Student: My starting design is a nanobody against a phasin family protein from Actinomycetota, possibly just one domain of it. How does it sit on the target?

Target: MATTTKTQYPFEAPFDQFKGTSDQVLAAARKAGGVYIDSYEQAVDRALEIESRFASSAQPEWLKGLIESHVDLSRELASAYVNTARTALK

Starting nanobody: QVQLQESGGGLVQAGGSLRLSCAASGRPISRYNIGWFRQAPGKEREFVAAISWNGGDTYDADSVKGRFAISRDNAKNTVYLQMNSLKPEDTAVYYCAARTLFSGNVRDSLFRYWGQGTQVTVSS

Co-folded model of the target and the binder:
């Protein structure tokens, strides 16, 4: 463990030290949120790919159409969610 | 799984034009949003252009805006990249890539399927 004991500066930077820590935590949260959203987008993309392939093997034309419509709707909703989530993370 | 094959690369003089093709097999290209990326030697891969699965939206990188045009022909199962007014800086290996979502985010890590690439060389 390469722990370095640092002298704390209690009088001259209590709010700066606190603000720096808060900014650090917020930055880490935004990075983690970005990684989560990327993972979610890739997982949904894969799920929709699989569903679309099942539509290709559907026998009744009405069922194929229903599955493809569900894929198209889900694609639009997921895209809107991801765009909104990324905008919120800035 | 969809397989992508690029073609149309080659050597061209500066100011010239070239059209790249991205042909799909295994699955219809109409199911995918398609992006073009390029990578010059010693540089990171960069986004060039993308087109939505339904053809309604396109995105272009600032470096190629006004010069490159992306289009799709679902009947031929192919996406095209028309490159005009080529510059030596456009020299790179060009890759087409596919994904199911089209979220406006064009980072290469979001594209699941990739072609092998085609070399474009622009001489001065």
């Amino acid at each position: 463990m390469a722990t370095t004991t640092k002298t704390q500066y209690p009088f001259e930077a209590p709010f700066d030290q606190f603000k720096g820590t808060s900014d650090q935590v917020l930055a880490a949260a935004r990075k983690a949120g970005g990684v989560y959203i990327d993972s979610y987008e890739q997982a949904v993309d894969r799920a929709l790919e699989i569903e679309s392939r099942f539509a290709s093997s559907a026998q009744p034309e009405w069922l194929k159409g229903l599955i493809e419509s569900h894929v198209d709707l889900s694609r639009e909703l997921a895209s809107a969610y991801v765009n909104t989530a990324r905008t919120a993370l800035k | 799984q969809v397989q992508l094959q690029e073609s149309g690369g080659g050597l061209v003089q500066a100011g010239g034009s070239l059209r790249l093709s991205c042909a799909a097999s295994g699955r219809p290209i109409s199911r995918y949003n398609i992006g073009w990326f390029r990578q010059a030697p010693g540089k990171e891969r960069e986004f060039v252009a993308a087109i939505s699965w339904n053809g309604g939206d396109t995105y272009d990188a600032d470096s190629v805006k006004g010069r490159f045009a992306i289009s799709r022909d679902n009947a031929k199962n192919t996406v095209y990249l028309q490159m005009n007014s080529l510059k030596p800086e456009d020299t790179a290996v060009y890759y087409c890539a596919a994904r199911t979502l089209f979220s406006g985010n064009v980072r290469d890590s979001l594209f699941r399927y990739w072609g092998q690439g085609t070399q474009v060389t622009v001489s001065s």

Tutor: It has no dependable predicted position. All structures and outcomes here are computed, not measured. Numbering runs sequentially along each chain, rather than following an antibody scheme, and every substitution is in the nanobody.

Student: Should I prioritize L101D, S109P and R112N, all in CDR3?

Tutor: No, predicted binding falls. Neither version settles into a reliable pose, so contacts cannot explain why.

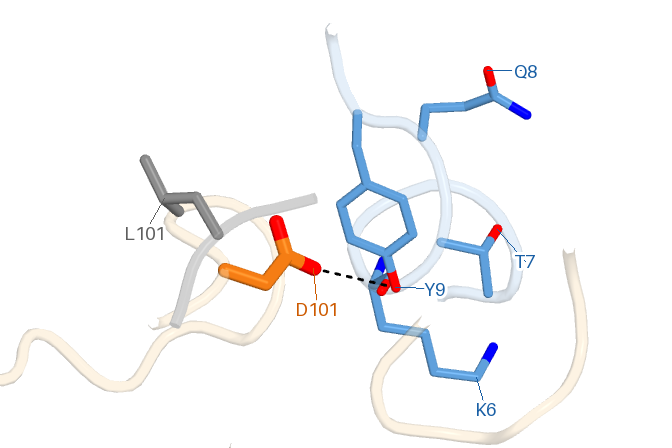
L101D near target K6, T7, Q8 and Y9, with the old binder overlaid on the new pose, the old side chain gray, the new one orange and target residues blue. Throughout, dashed lines are the polar contacts of just the one model drawn; the discussion ignores those that don't recur across predictions.

Student: How does R31Y in CDR1, with F102Q and Y113N in CDR3, stack up against the start?

Tutor: Behind it in the predictions. The placement is still too uncertain to interpret, and the start remains the best design so far.

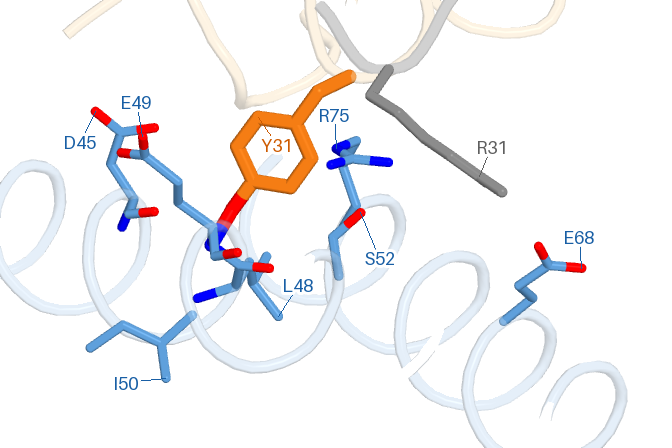
R31Y near target D45, L48, E49, S52 and R75.

Student: Is the start with T100I and L110M, both in CDR3, expected to keep, gain or lose binding?

Tutor: To gain a great deal, so both carry forward. A credible pose appears on the target's helices. I100 lies against target L48, E49 and R75, its backbone hydrogen-bonding to D45 and R75, while M110 rests on target D38, E41 and Q42. Even charged side chains have carbon stems, which may suit these hydrophobic residues.

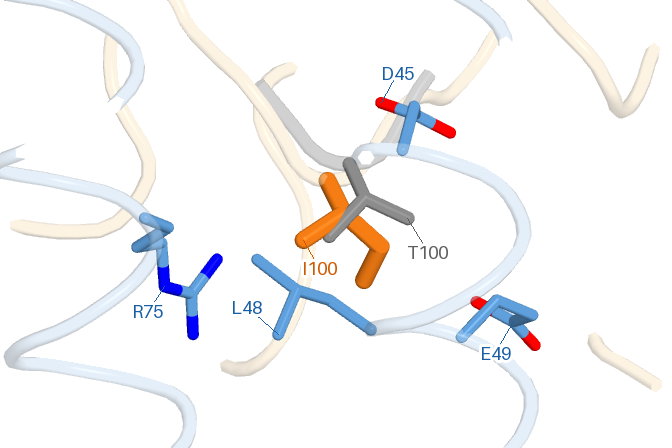
T100I with target D45, L48, E49 and R75.

Student: Is adding G104Y, R107K and S109N in CDR3 worth prioritizing?

Tutor: Yes, predicted binding rises, and all three stay. Position 104 keeps its backbone hydrogen bond to target N83, and lysine preserves the salt bridge to target D38. Where S109 only grazed target Q42, N109 makes a backbone hydrogen bond to it, which may contribute.

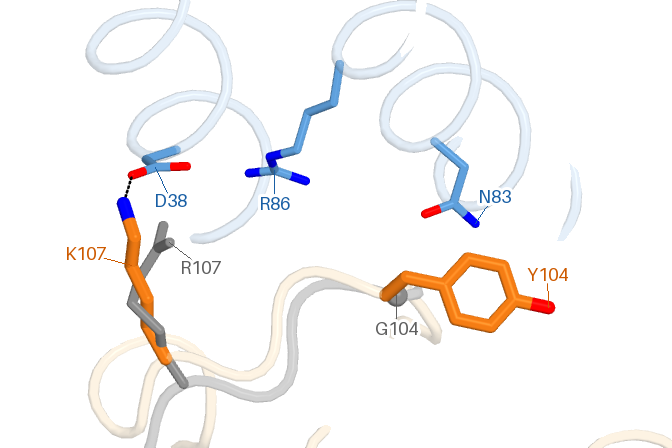
R107K and G104Y with target D38, N83 and R86.

Student: How does R27N in CDR1 with W53P in CDR2 compare with the best design so far?

Tutor: Far behind in the predictions. R27's hydrogen bond to target S52 goes, and asparagine merely brushes target E49 and R53. Proline still meets target R75 but lacks tryptophan's contact with D72 and hydrogen bond to E76. The binder's R31 also loses its salt bridge to target D72. New contacts elsewhere apparently cannot compensate.

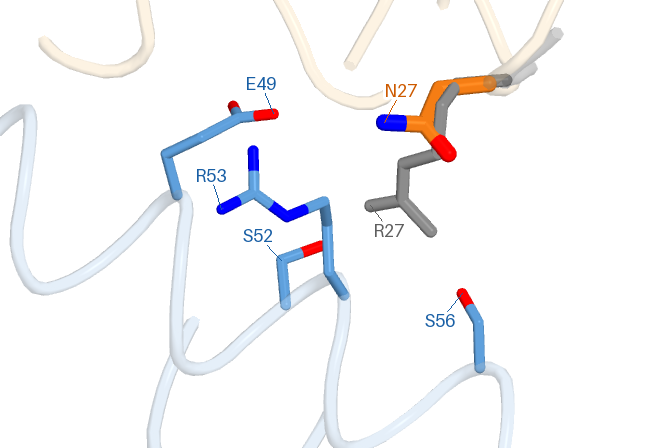
R27N with target E49, S52, R53 and S56.

Student: What is expected of R31S, N109S and M110L?

Tutor: A large loss of binding. Positions 109 and 110 keep their partners, but serine at 31 gives up the salt bridge to target D72, and the binder's Y113 loses its hydrogen bond to target E49. Those losses may outweigh the relief of removing a positive charge near target R75.

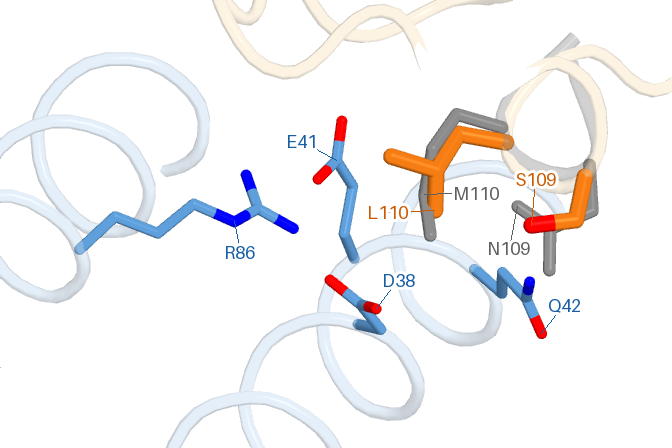
M110L and N109S with target D38, E41, Q42 and R86.

Student: Should I prioritize F102D, N105S, M110L and R112P in CDR3?

Tutor: Yes, predicted binding rises, and all four carry forward. D102 keeps the backbone hydrogen bond to target S79 and adds one to N83. The binder's S103 gains a hydrogen bond to target R86, and Y104 settles against target N83. Yet S105 drops a hydrogen bond to target D38, L110 leaves target Q42, and P112 trades a salt bridge with target D45 for simple packing. The binder's W53 and Y113 lose hydrogen bonds too. Proline may steady the loop, but the contacts alone don't explain the gain.

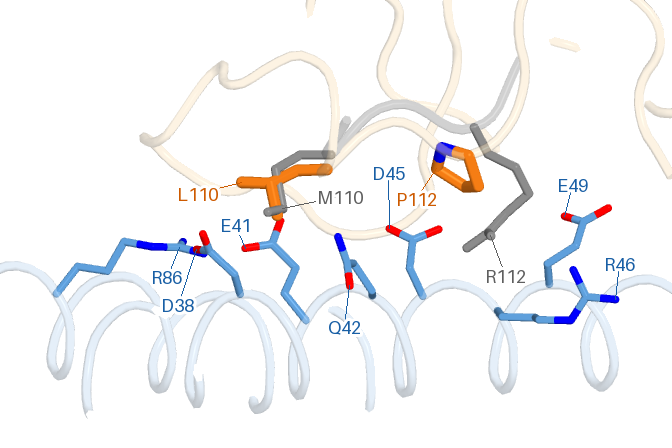
M110L and R112P with target D38, E41, Q42, D45 and R46.

Student: Where do S103D and L110N stand against that design?

Tutor: Far behind, with no reliable predicted pose. S103 hydrogen-bonds to target E41 and R86, and an aspartate there could be repelled by E41. Asparagine also removes leucine's hydrophobic cover over target D38 and E41.

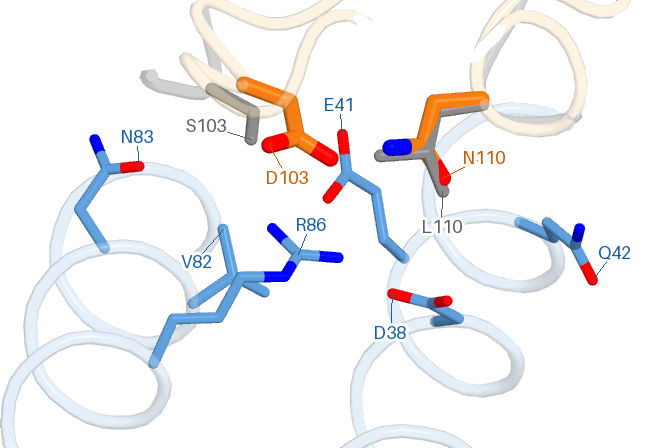
S103D and L110N overlaid on the earlier pose, with target D38, E41 and R86.

Student: Would L101H, Y104R, S105D and K107V keep, gain or lose binding?

Tutor: They are predicted to lose heavily, and the pose becomes uncertain. L101 nestles among target E41, V44, D45, R75 and A78, which may suit polar histidine poorly. Valine cannot replace K107's salt bridge to target D38, and the contacts of Y104 with target N83 and S105 with target R86 are disturbed as well.

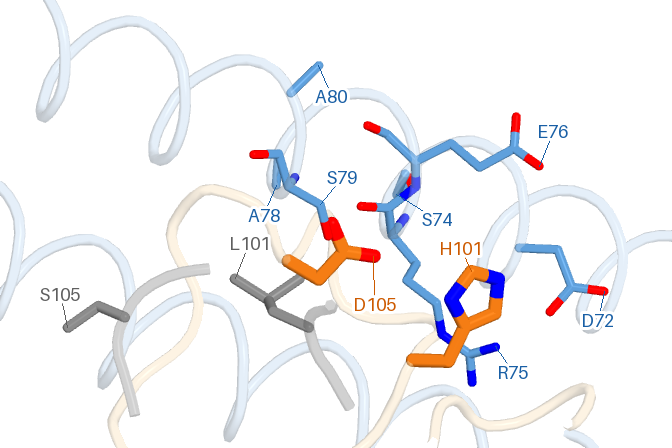
L101H and S105D overlaid on the earlier pose, with target R75, E76, A78 and S79.

Student: Do S103R and L110P deserve priority?

Tutor: No, predicted binding falls sharply, leaving no clear pose. Arginine may be too large for serine's place between target E41 and R86, while proline may distort the loop where leucine covers target D38 and E41.

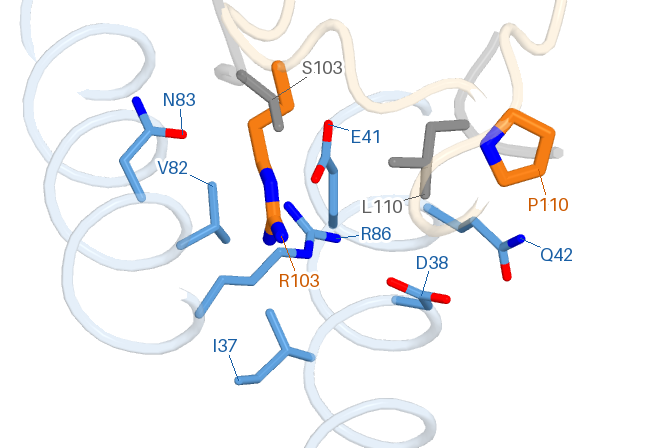
S103R and L110P overlaid on the earlier pose, with target D38, E41 and R86.

Student: How do L101D, Y104S and S105D stack up?

Tutor: Far behind, with the predicted placement unresolved. Aspartate at 101 would put a negative charge between target E41 and D45, where leucine fits snugly, a plausible cause. The ring against target N83 also goes, and the residue meeting target R86 changes.

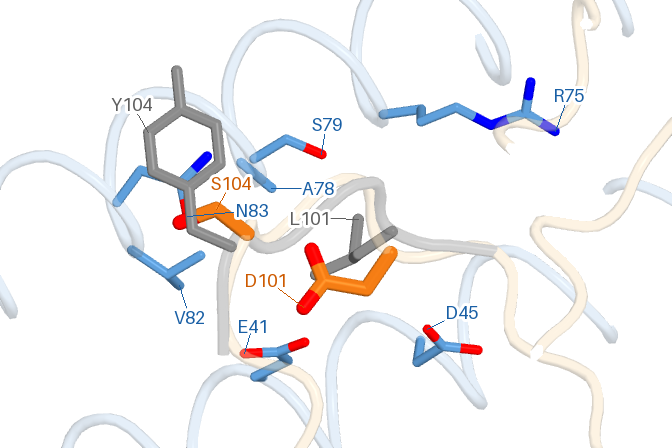
L101D and Y104S overlaid on the earlier pose, with target E41, D45, R75 and N83.

Student: What is the forecast for I29L in CDR1, D57S in CDR2, and R99G and S105N in CDR3?

Tutor: A large loss of binding, with no trustworthy pose. I29 and D57 make no consistent target contact, and S105 rests on target R86. Glycine removes R99's salt bridge to target E41 and may loosen the loop, making it a suspect, though an unproven one.

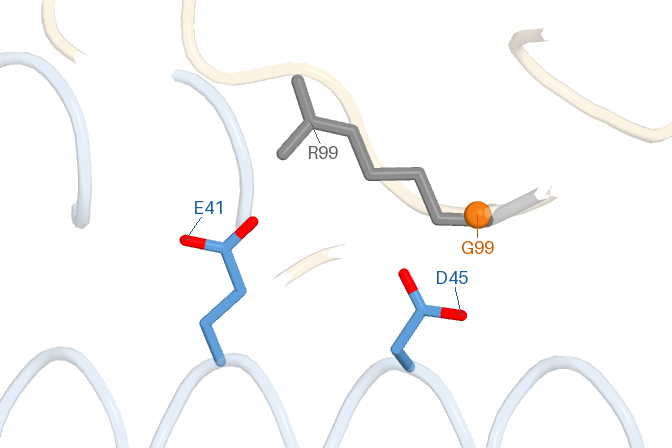
R99G overlaid on the earlier pose, with target E41 and D45.

Student: Should I prioritize I100F and L110F?

Tutor: No particular reason; predicted binding is about unchanged, so neither is adopted. F100 keeps the backbone bonds and reaches target S52 and V71, though its packing against D45 goes. F110 extends to target Q42 and R86. Hydrogen bonds are gained and lost elsewhere. Both sites seem to accept a larger hydrophobic residue, without net benefit.

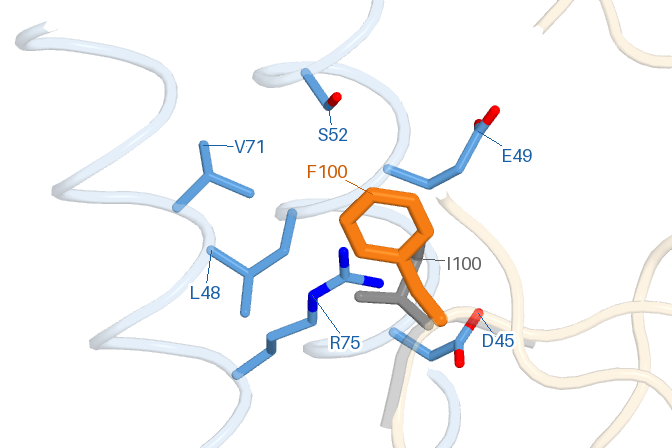
I100F with target D45, L48, E49, S52, V71 and R75.

Student: How do W53A, Y104T and N109L compare with the best design so far?

Tutor: Far behind in the predictions. Alanine scarcely reaches target R75, where tryptophan lay, and threonine keeps the backbone bond to target N83 without tyrosine's packing. L109 keeps the bond to target Q42 and adds contact with D38, but the binder's I100, D102 and L110 each lose a contact. Losing the aromatic rings may be costly.

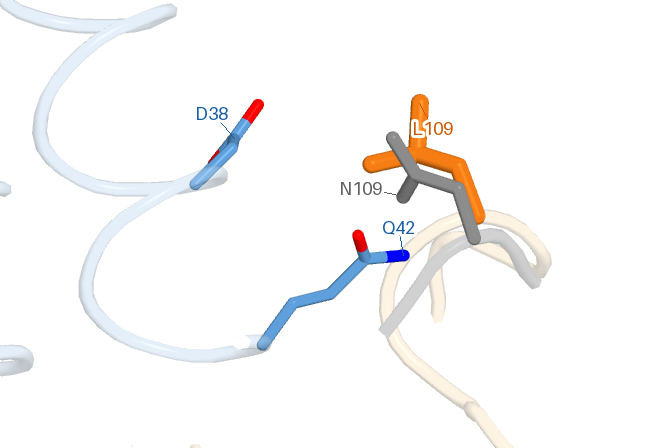
N109L with target D38 and Q42.

Student: Are W53Y, L101M and Y113F expected to keep, gain or lose binding?

Tutor: To gain, so all three carry forward. Y53 keeps a ring against target R75 and adds a hydrogen bond to E76. Flexible M101 trades target V44 and R75 for S79 and V82, retaining E41, D45 and A78. F113 meets target E49 as tyrosine did, and the binder's N109 gains a hydrogen bond to target D38. Together these seem to outweigh a few lost contacts and the binder's D102 now lying near like-charged target E76.

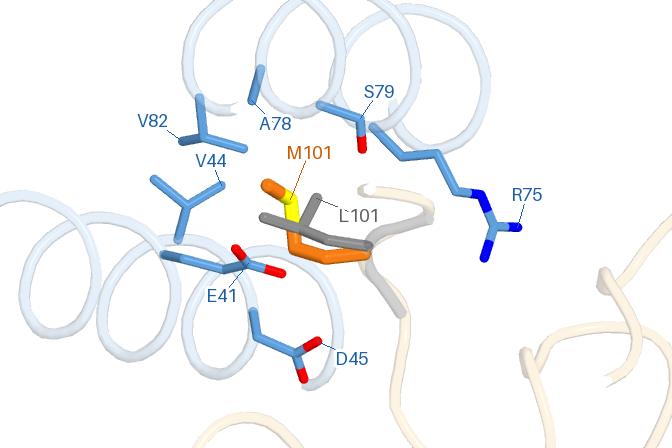
L101M with target E41, V44, D45, R75, A78, S79 and V82.

Student: Should R27S, N33W, R99Y and M101W be a priority?

Tutor: No, predicted binding drops steeply and the pose is no longer dependable. R27's hydrogen bond to target S52 and R99's salt bridge to target E41 both go. Tryptophans may also crowd methionine's niche and CDR1 position 33, which only skimmed target R75.

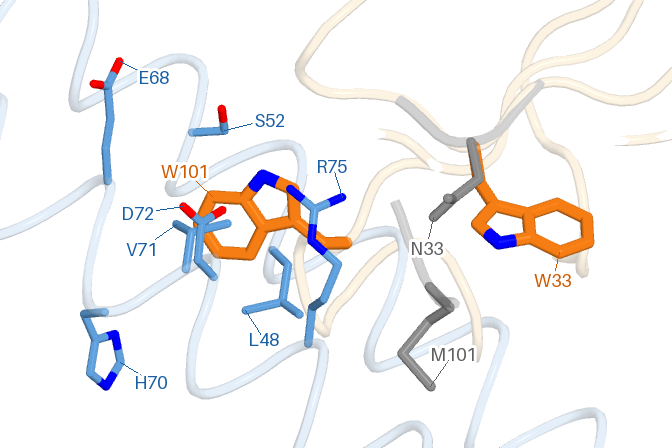
M101W and N33W overlaid on the earlier pose, with target L48, V71, D72 and R75.

Student: How do S103T, Y104V and L110N stack up?

Tutor: Far behind in the predictions, although much is preserved. T103 keeps the hydrogen bond to target E41 and adds packing, and V104 still meets target N83. N110 leaves target D38 and hydrogen-bonds to R86, while the binder's M101 loses target V82. Reduced hydrophobic cover may matter, but the contacts hardly explain so large a drop.

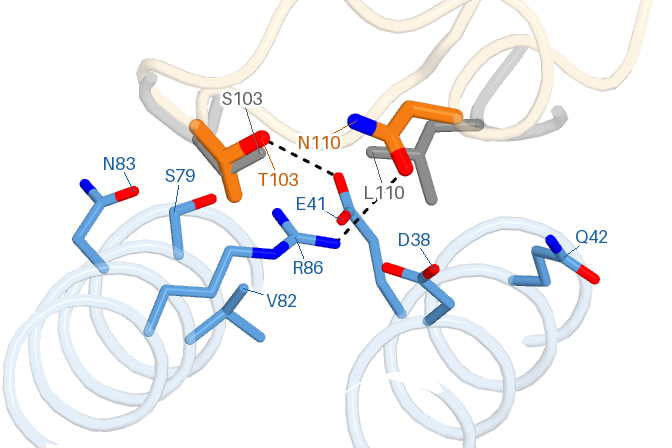
S103T and L110N with target D38, E41, S79, V82 and R86.

Student: What is expected of R31N, M101Q and D102S?

Tutor: A loss of binding. N31 hydrogen-bonds to target S52 but gives up arginine's salt bridge to D72 and bond to the E68 backbone. Q101 hydrogen-bonds to target E41 and S79 but leaves A78 and V82. S102 removes the like charge near target E76. The new polar contacts apparently don't repay the lost salt bridge and hydrophobic packing.

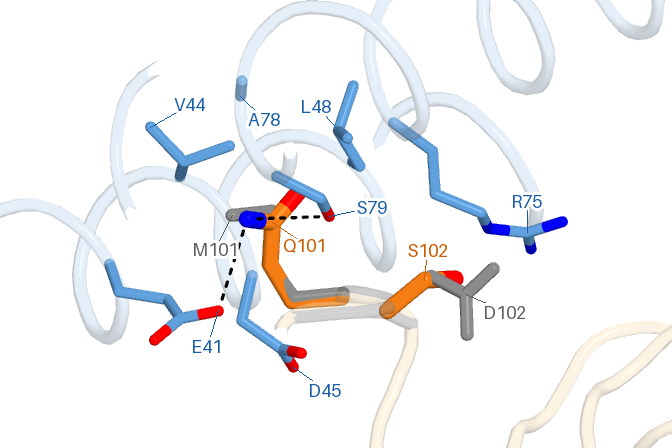
M101Q and D102S with target E41, V44, D45, R75 and S79.

Student: Should I prioritize R31S, M101L, K107R and L110F?

Tutor: No, predicted binding falls. Position 31 again loses target D72 and E68, and L101 shifts back toward target V44 and R75. R107 keeps the salt bridge to target D38 but approaches positive R86. F110 spreads to target Q42 and R86, while the binder's N109 loses its hydrogen bonds. Every variant replacing R31 fares worse, though none changes it alone.

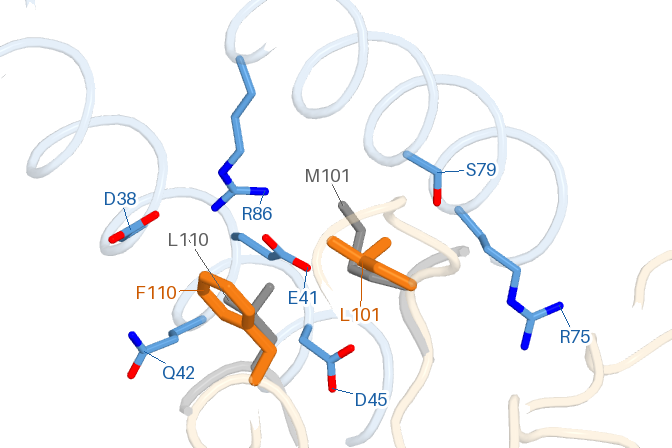
M101L and L110F with target D38, E41, Q42, D45, R75 and R86.

Student: Which design is best overall?

Tutor: The one combining W53Y, T100I, L101M, F102D, G104Y, N105S, R107K, S109N, L110 restored after L110M, R112P and Y113F. Its modelled interface is reliable, and it is predicted to bind far better than the start.

Final nanobody: QVQLQESGGGLVQAGGSLRLSCAASGRPISRYNIGWFRQAPGKEREFVAAISYNGGDTYDADSVKGRFAISRDNAKNTVYLQMNSLKPEDTAVYYCAARIMDSYSVKDNLFPFWGQGTQVTVSS

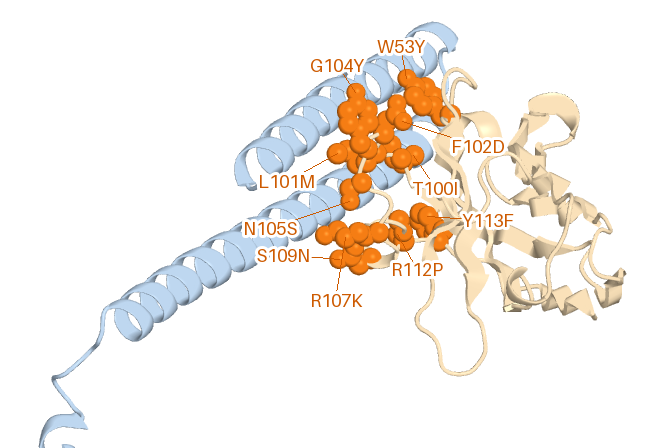
The final complex, with the target pale blue, the binder pale orange and side chains differing from the start as orange spheres.

Student: So what does this target want from a binder?

Tutor: The predictions favor a CDR3 laid along its helices, with backbone hydrogen bonds to target D45, R75, S79 and N83. They favor hydrophobic binder residues at 100, against target L48, at 101, toward A78 and V82, and at 110, over D38 and E41. Positive residues at binder 31, 99 and 107 pair with target D72, E41 and D38. Keep arginine at binder 27, aromatic rings at 53 and 104, and serine at 103.

Avoid polar, charged or very bulky residues at binder 101, asparagine or proline at 110, charges at 103, small residues at 53, and breaking those salt bridges. Since substitutions always come in groups, each preference is an inference.